Interviewer: This site on eukaryotic heat shock protein 70 mixes greasy side chains with polar backbone and charged residues. A binder has to cover the grease without stranding polar groups away from water. Ours is a 66-residue minibinder.

The target sequence is: MSDHGEGPVIGIDLGMTYSCVAVWQHDHIVIIVNDQGMRTTPSYVAFTHIERLVGDAAKNQAARNPANSISDAKRLIGRRFSDPLVQSDINLWPFKIIEGPGDKPMIIVDYKGEEKHFSAEETSSMVLRMMREIAEAYLGTTVKNAVVTVPAYFNDSQRSEDGARAWDRP

The starting binder is: EELYAEFSDKRLSAAATAALAAALRRGFRPYRFVLESPDSGRATIRLKDPDGDDERTVLFEFVRFD

Predicted complex (target, then binder):
Amino acid sequence: MSDHGEGPVIGIDLGMTYSCVAVWQHDHIVIIVNDQGMRTTPSYVAFTHIERLVGDAAKNQAARNPANSISDAKRLIGRRFSDPLVQSDINLWPFKIIEGPGDKPMIIVDYKGEEKHFSAEETSSMVLRMMREIAEAYLGTTVKNAVVTVPAYFNDSQRSEDGARAWDRP
Amino acid sequence: EELYAEFSDKRLSAAATAALAAALRRGFRPYRFVLESPDSGRATIRLKDPDGDDERTVLFEFVRFD
Repeated sequence: MSDHGEGPVIGIDLGMTYSCVAVWQHDHIVIIVNDQGMRTTPSYVAFTHIERLVGDAAKNQAARNPANSISDAKRLIGRRFSDPLVQSDINLWPFKIIEGPGDKPMIIVDYKGEEKHFSAEETSSMVLRMMREIAEAYLGTTVKNAVVTVPAYFNDSQRSEDGARAWDRP
Repeated sequence: EELYAEFSDKRLSAAATAALAAALRRGFRPYRFVLESPDSGRATIRLKDPDGDDERTVLFEFVRFD
């Protein structure tokens, strides 16, 4: 019996600013540290003349490379370039956004001296793959499957319009 | 404190619980998970506060890296 596609399954919080990966082992949740020993990893992707950077490395050089250091791009996922809120956000970001096919916002960067276009989904996928790699390093095996949190994860209370955040209990 | 989300697949239940814990970056103190059937690569999990008056929905997406 082979379950190559059913190997270990990890849990990832793909957050706006920081991401975190965990695994259930021996009846305990283990928060997996990255190669810097940190329990969280910046949700950043950066492009330079030499390489693509993700996580800590991307954030650490973002101030020197603002046009090619991508964060907050998850605000674009599932939205149209012509959306007034997208147009407002574009004015706040140091990286360039243009209209792509189907009115899809596309991020433009200079990567290895070439103009490259990425969707918000593609940049988020790069962070997600790094979180996978962090888990693979800890587990010592390939990981093919994950459960990932989405932005609406506390919204049952908001569906009733006056929800409270019980997570902030004293 | 135990945090557990149960699906029919035990490894998926463990992964969903891990994802929630990762989102909190600290252990959540849940009493119950009310599991709802996943829909096309997504699942909705309802959480009940130990005091019984507060319910929350956490959305999960199932991802394959192939």

Designer: Every structure and binding outcome here is computed, and none is measured. The starting binder has no reliable predicted position on the target.

Interviewer: Is the binder edit R56S likely to hurt the interaction?

Designer: No, predicted binding stays about the same. Shortening this residue in the binder's third strand leaves the placement uncertain, so we keep the original.

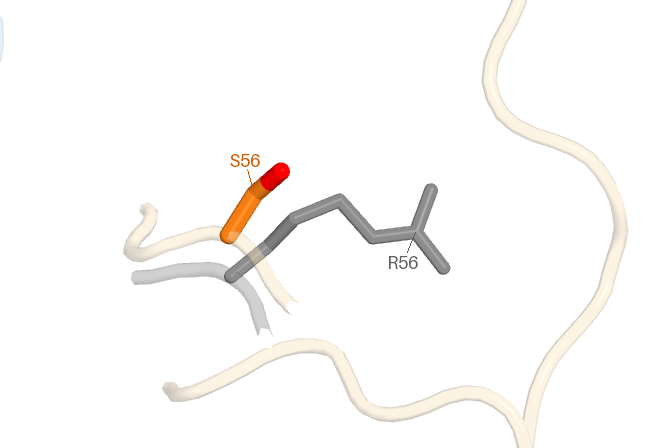
R56S, with the old binder laid onto the new pose, the old side chain gray and the new one orange; target residues, blue in these close-ups, are too distant to appear. Throughout, dashed lines are the polar contacts of just the one model drawn; the description keeps to bonds found in a majority of the models.

Interviewer: How would you classify D49W with D54V: enhancing, neutral or detrimental?

Designer: Neutral, as modelled. Two acidic loop residues turn hydrophobic, but the binder still finds no settled position. Neither edit is kept.

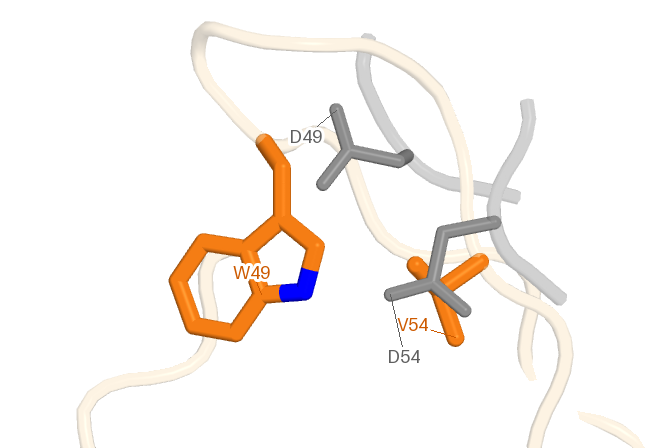
D49W and D54V, with the old binder laid onto the new pose and no target residue close enough to draw.

Interviewer: Is binding gained or reduced with A14R and A23W?

Designer: Gained, by a large predicted margin. Both are in the binder's first helix, and a defined complex now emerges. R14 lies against target W24, as suits an arginine beside an aromatic ring, while W23 grazes target D13. Their contributions can't be separated, and both enter the best design so far.

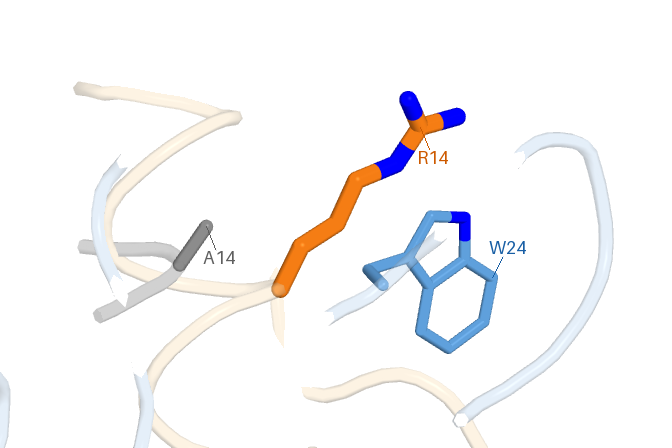
A14R with target W24.

Interviewer: If F62K and R64N were the only differences from that design, would binding remain the same?

Designer: No, it is predicted to fall sharply. In the third strand, F62 rested on target N145, whereas K62 only brushes target A146, V147 and D168. N64 turns a faint contact with target N145 into a hydrogen bond, but the binder shifts, and its A21 slides from target I31 to I29. Either edit could be responsible, and both are dropped.

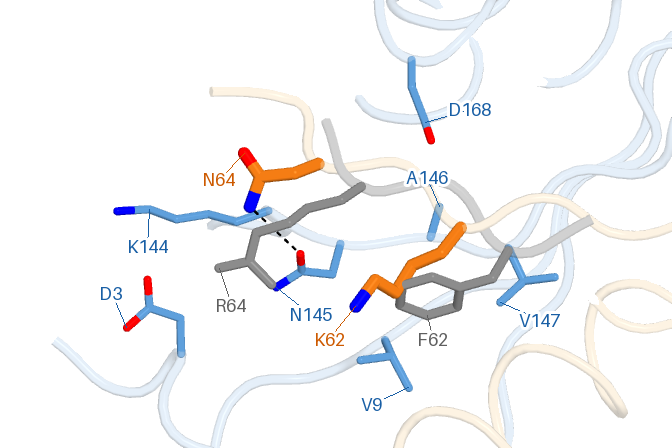
F62K and R64N with target residues including K144, N145, A146 and V147.

Interviewer: Would L12F hurt?

Designer: No, the modelled interaction holds about steady. This helix leucine just reached target V147, and phenylalanine covers target H4, V9, N145 and V147. The binder moves, however, and its T17 leaves target I29, so gains may offset losses. L12 stays.

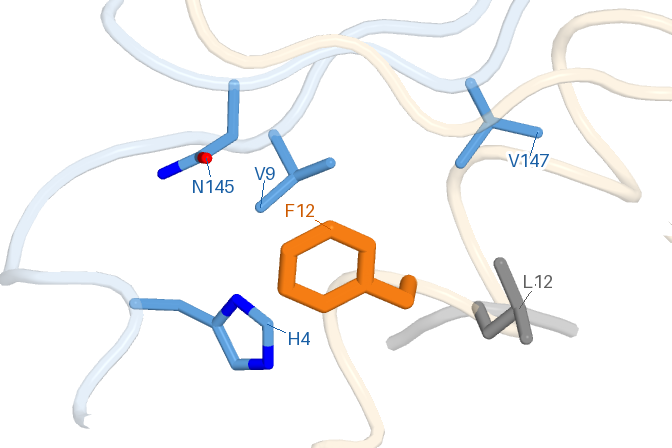
L12F with target H4, V9, N145 and V147.

Interviewer: What class of effect does E61D have?

Designer: Neutral, in the prediction. Either residue hydrogen-bonds to target V148 backbone to backbone, which need not depend on side-chain length. We retain E61.

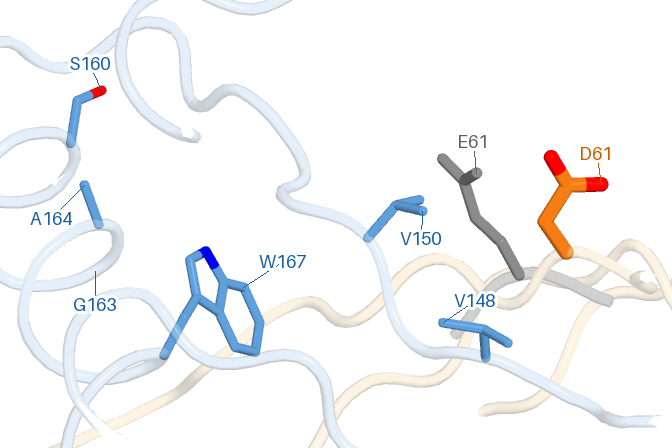
E61D with target residues including V148, V150 and W167.

Interviewer: Does A15Q gain or lose binding?

Designer: It loses a great deal, by prediction. The helix alanine nestles against target V9 and V147. Glutamine keeps only V9, and the binder shifts. A long polar side chain probably fits this greasy spot poorly, so it is rejected.

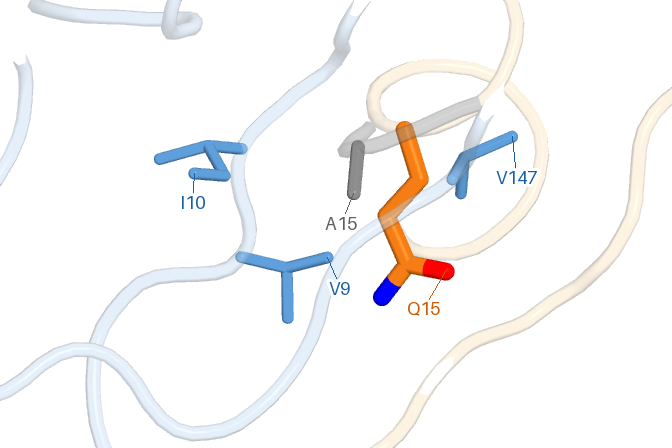
A15Q with target V9, I10 and V147.

Interviewer: With A15V as the only difference, would binding be unchanged?

Designer: No, it is expected to decrease, though less severely. Valine touches both target valines, yet the binder still moves. Since even a hydrophobic replacement does worse, I infer that space is tight. A15 stays.

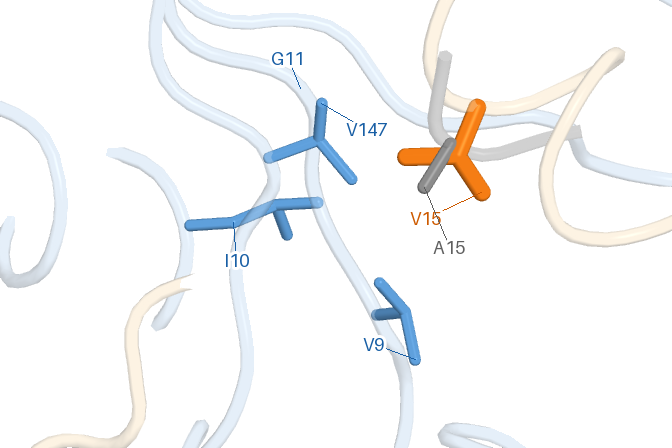
A15V with target V9, I10, G11 and V147.

Interviewer: Is F60I likely to harm the interaction?

Designer: No, it should help, according to the prediction. Both side chains sit against target V147 and T149, so the contacts don't explain the gain. Isoleucine favors strands and may fit more neatly. It joins the best design so far.

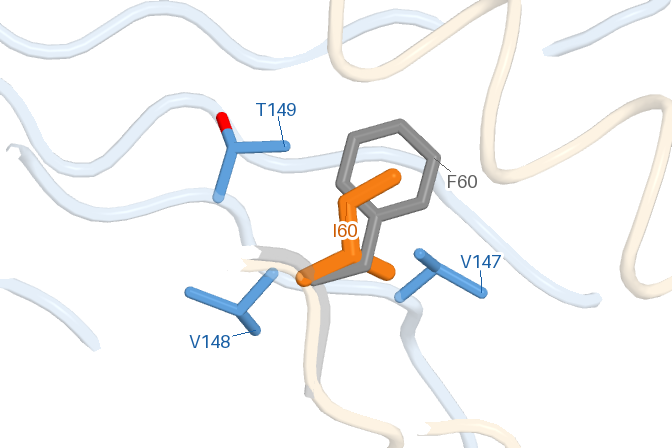
F60I with target V147, V148 and T149.

Interviewer: Is R64D enhancing, neutral or detrimental?

Designer: Neutral, as computed. It removes a positive charge near target K144, but aspartate only skims K144 and N145. Binder F65 gains contact with target N145, without an overall benefit. R64 remains.

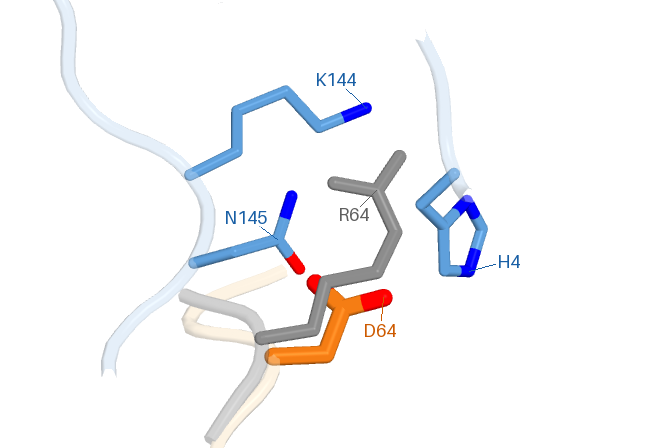
R64D with target H4, K144 and N145.

Interviewer: Is binding gained or reduced with T17K and F62I together?

Designer: Greatly reduced, in the model. The helix threonine touched target W24 and I29, while lysine keeps only W24. I62 gives up the ring's contact with target N145 and scarcely reaches A146. The binder shifts, its A21 leaving target I31. The pair is discarded, though this design alone can't assign blame.

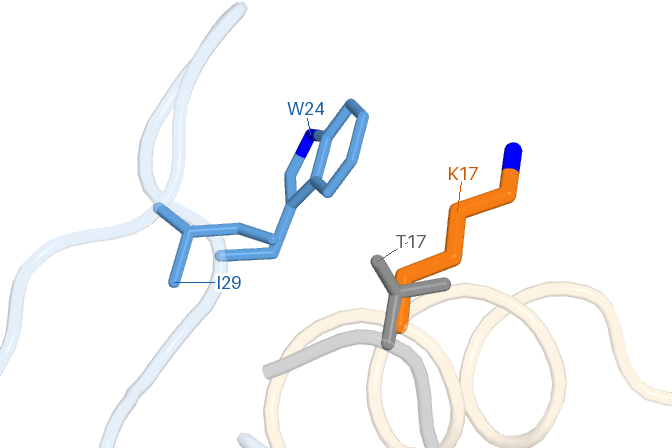
T17K with target W24 and I29.

Interviewer: If F62I were the only difference, would binding remain the same?

Designer: No, predicted binding increases. I62 lightly touches target A146 and V147 in place of N145, and binder R11 gains a hydrogen bond to the backbone of target H4. Isoleucine may again suit the strand. This implicates T17K in the previous loss, at least in that combination. F62I enters the best design so far.

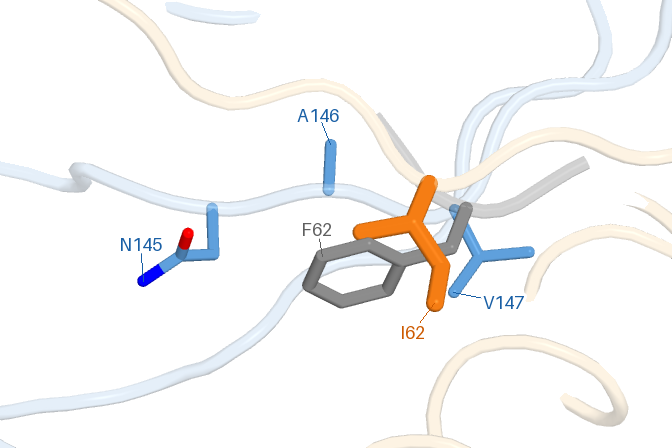
F62I with target N145, A146 and V147.

Interviewer: Might R26N weaken the interaction?

Designer: Yes, severely, by prediction. This helix arginine had no persistent target contact, and asparagine just grazes target I31 and R39. The binder shifts, separating its R11 from target G5 and its A21 from target I31. Asparagine's poor helix preference may contribute. We keep R26.

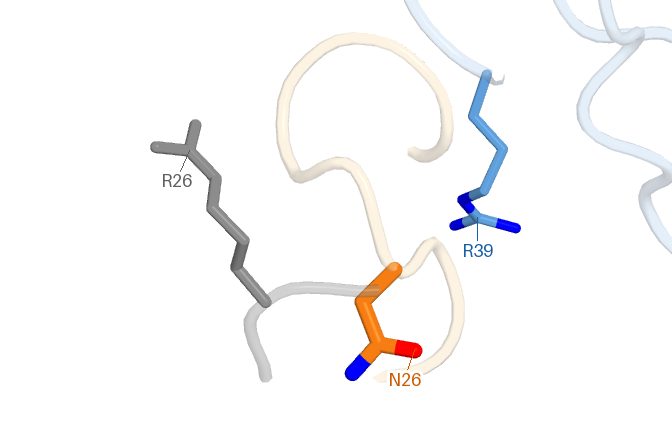
R26N with target R39, the old binder laid onto the new pose.

Interviewer: How do you classify A21L with L24I?

Designer: Detrimental, as modelled. L21 extends the alanine's contact with target I31 to I29 as well, while I24 loses the leucine's faint touch on I29. Elsewhere, binder A18 leaves target V23, and binder R11 loses its bond to target H4. Added bulk or branching may disturb the helix, but neither edit is isolated, and neither is kept.

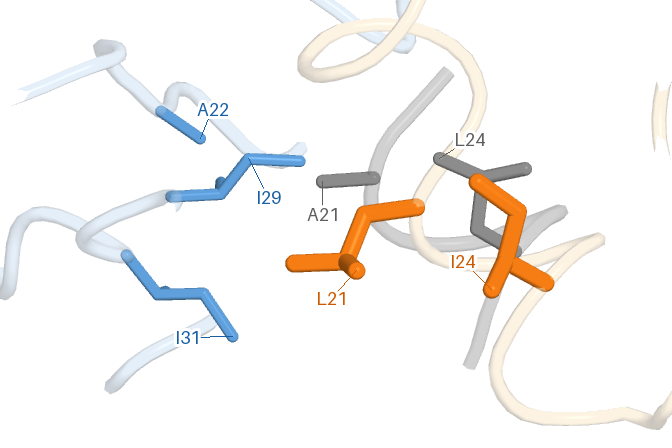
A21L and L24I with target A22, I29 and I31.

Interviewer: Does L59V bring a gain or a reduction?

Designer: Neither, in the prediction. Valine preserves this strand position's backbone hydrogen bond with target V150 and its side-chain contact with V150 and A152. A smaller hydrophobe seems sufficient, but L59 stays.

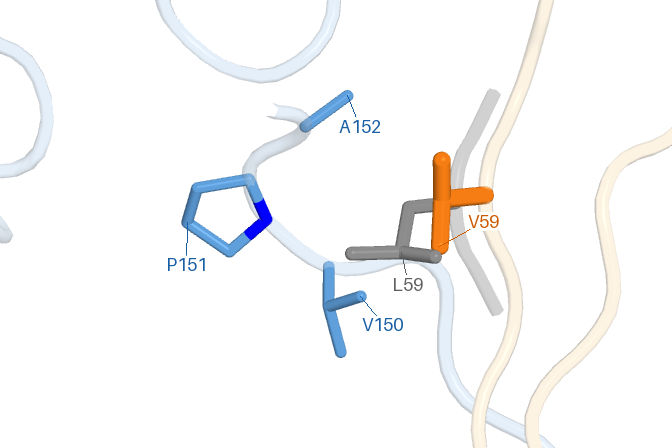
L59V with target V150, P151 and A152.

Interviewer: If R64D were the only change to the best design so far, which now has I62, would binding hold?

Designer: No, it is predicted to drop steeply. Both residues only brush target K144 and N145, so local contacts don't explain it. The binder shifts, and its A21 trades target I31 for I29. The same edit was neutral alongside F62, so its effect appears to depend on context. R64 stays.

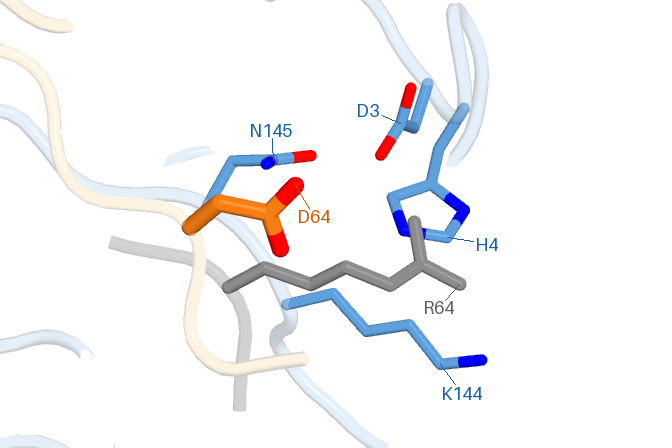
R64D with target D3, H4, K144 and N145.

Interviewer: Is V58H likely to hurt?

Designer: Yes, the predicted loss is large. Valine sits against target T149, whereas histidine makes only glancing contact with T149 and V150, and binder A21 again leaves target I31. A more polar ring probably suits this strand position less well. We retain V58.

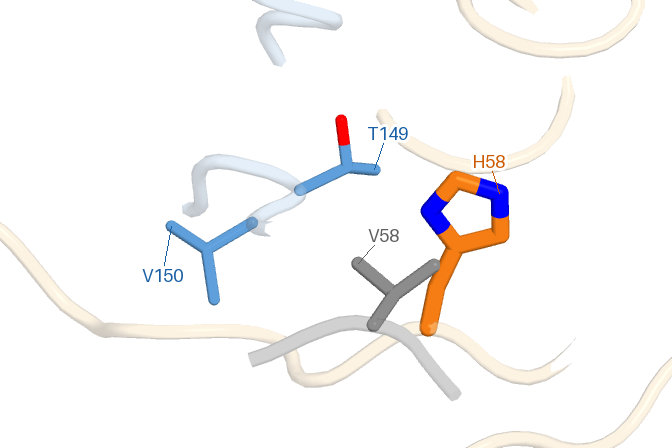
V58H with target T149 and V150.

Interviewer: Which class does E55Q fall into?

Designer: Strongly detrimental, as computed. Neither side chain at this strand position holds a target contact, so the cause is unclear. The binder shifts, its A21 and R25 both losing target I31. E55 stays.

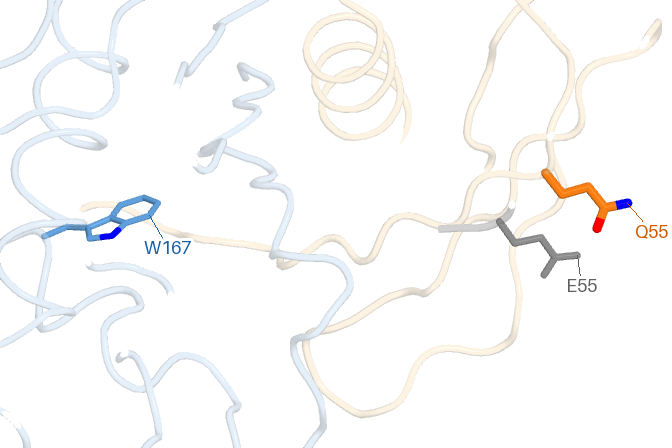
E55Q with target W167.

Interviewer: Is binding gained or reduced with R56E?

Designer: Much reduced, by prediction. Neither residue touches the target consistently, yet binder R11 loses its bond to target H4, and binder A21 leaves target I31. The charge reversal may act indirectly, but the contacts don't show how. The earlier R56S says little, because that binder had no settled position. R56 stays.

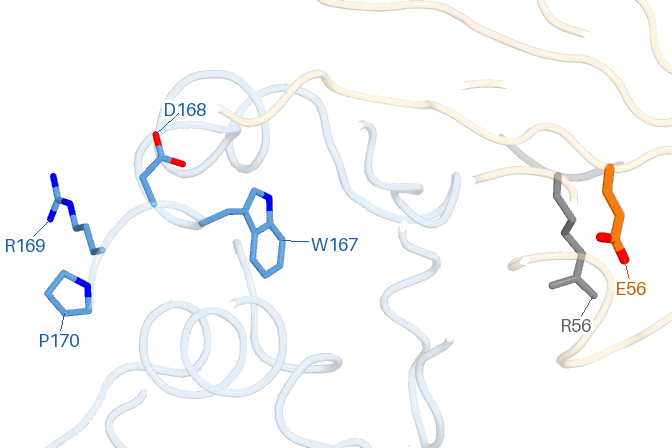
R56E with target W167, D168, R169 and P170.

Interviewer: Which design is best overall?

Designer: The one carrying A14R, A23W, F60I and F62I. Its predicted binding is far better than the starting binder's, and its modelled interface is confident.

Its sequence is: EELYAEFSDKRLSRAATAALAAWLRRGFRPYRFVLESPDSGRATIRLKDPDGDDERTVLIEIVRFD

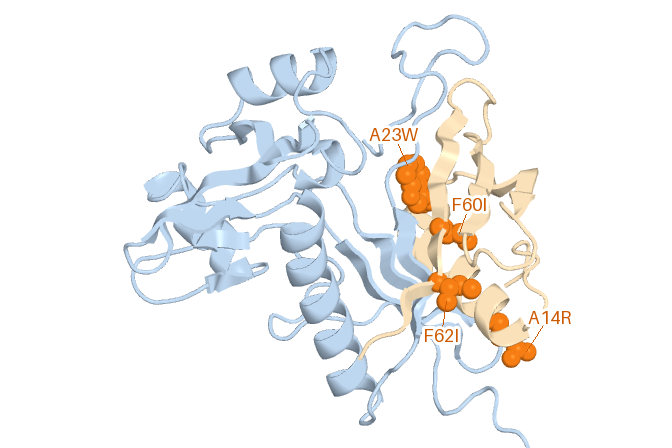
The final complex, with the target pale blue, the binder pale orange and side chains that differ from the start as orange spheres.

Interviewer: So what does this target want from a binder?

Designer: The predictions favor a strand and a helix working together. Binder L59, E61, V63 and F65 pair their backbones with target V150, V148, A146 and K144, respectively, and F65 also reaches target L128 and R132. Along that strand, compact hydrophobes are favored: valine at 58, leucine or valine at 59, and isoleucine over phenylalanine at 60 and 62.

On the helix, the predictions favor alanine at 15 against target V9, I10 and V147, with binder R14 and T17 beside target W24 and binder R11 bonding to the backbone of target H4, G5 and G7. W23 arrived with R14 but has no clear final contact. Binder A21 belongs against target I31, since its slide to I29 accompanies most of the large predicted losses.

They disfavor a larger residue at binder position 15, lysine at 17 and histidine at 58. They also warn against treating binder R26, E55, R56 and R64 as free to change, because predicted binding can depend on residues that hardly touch the target.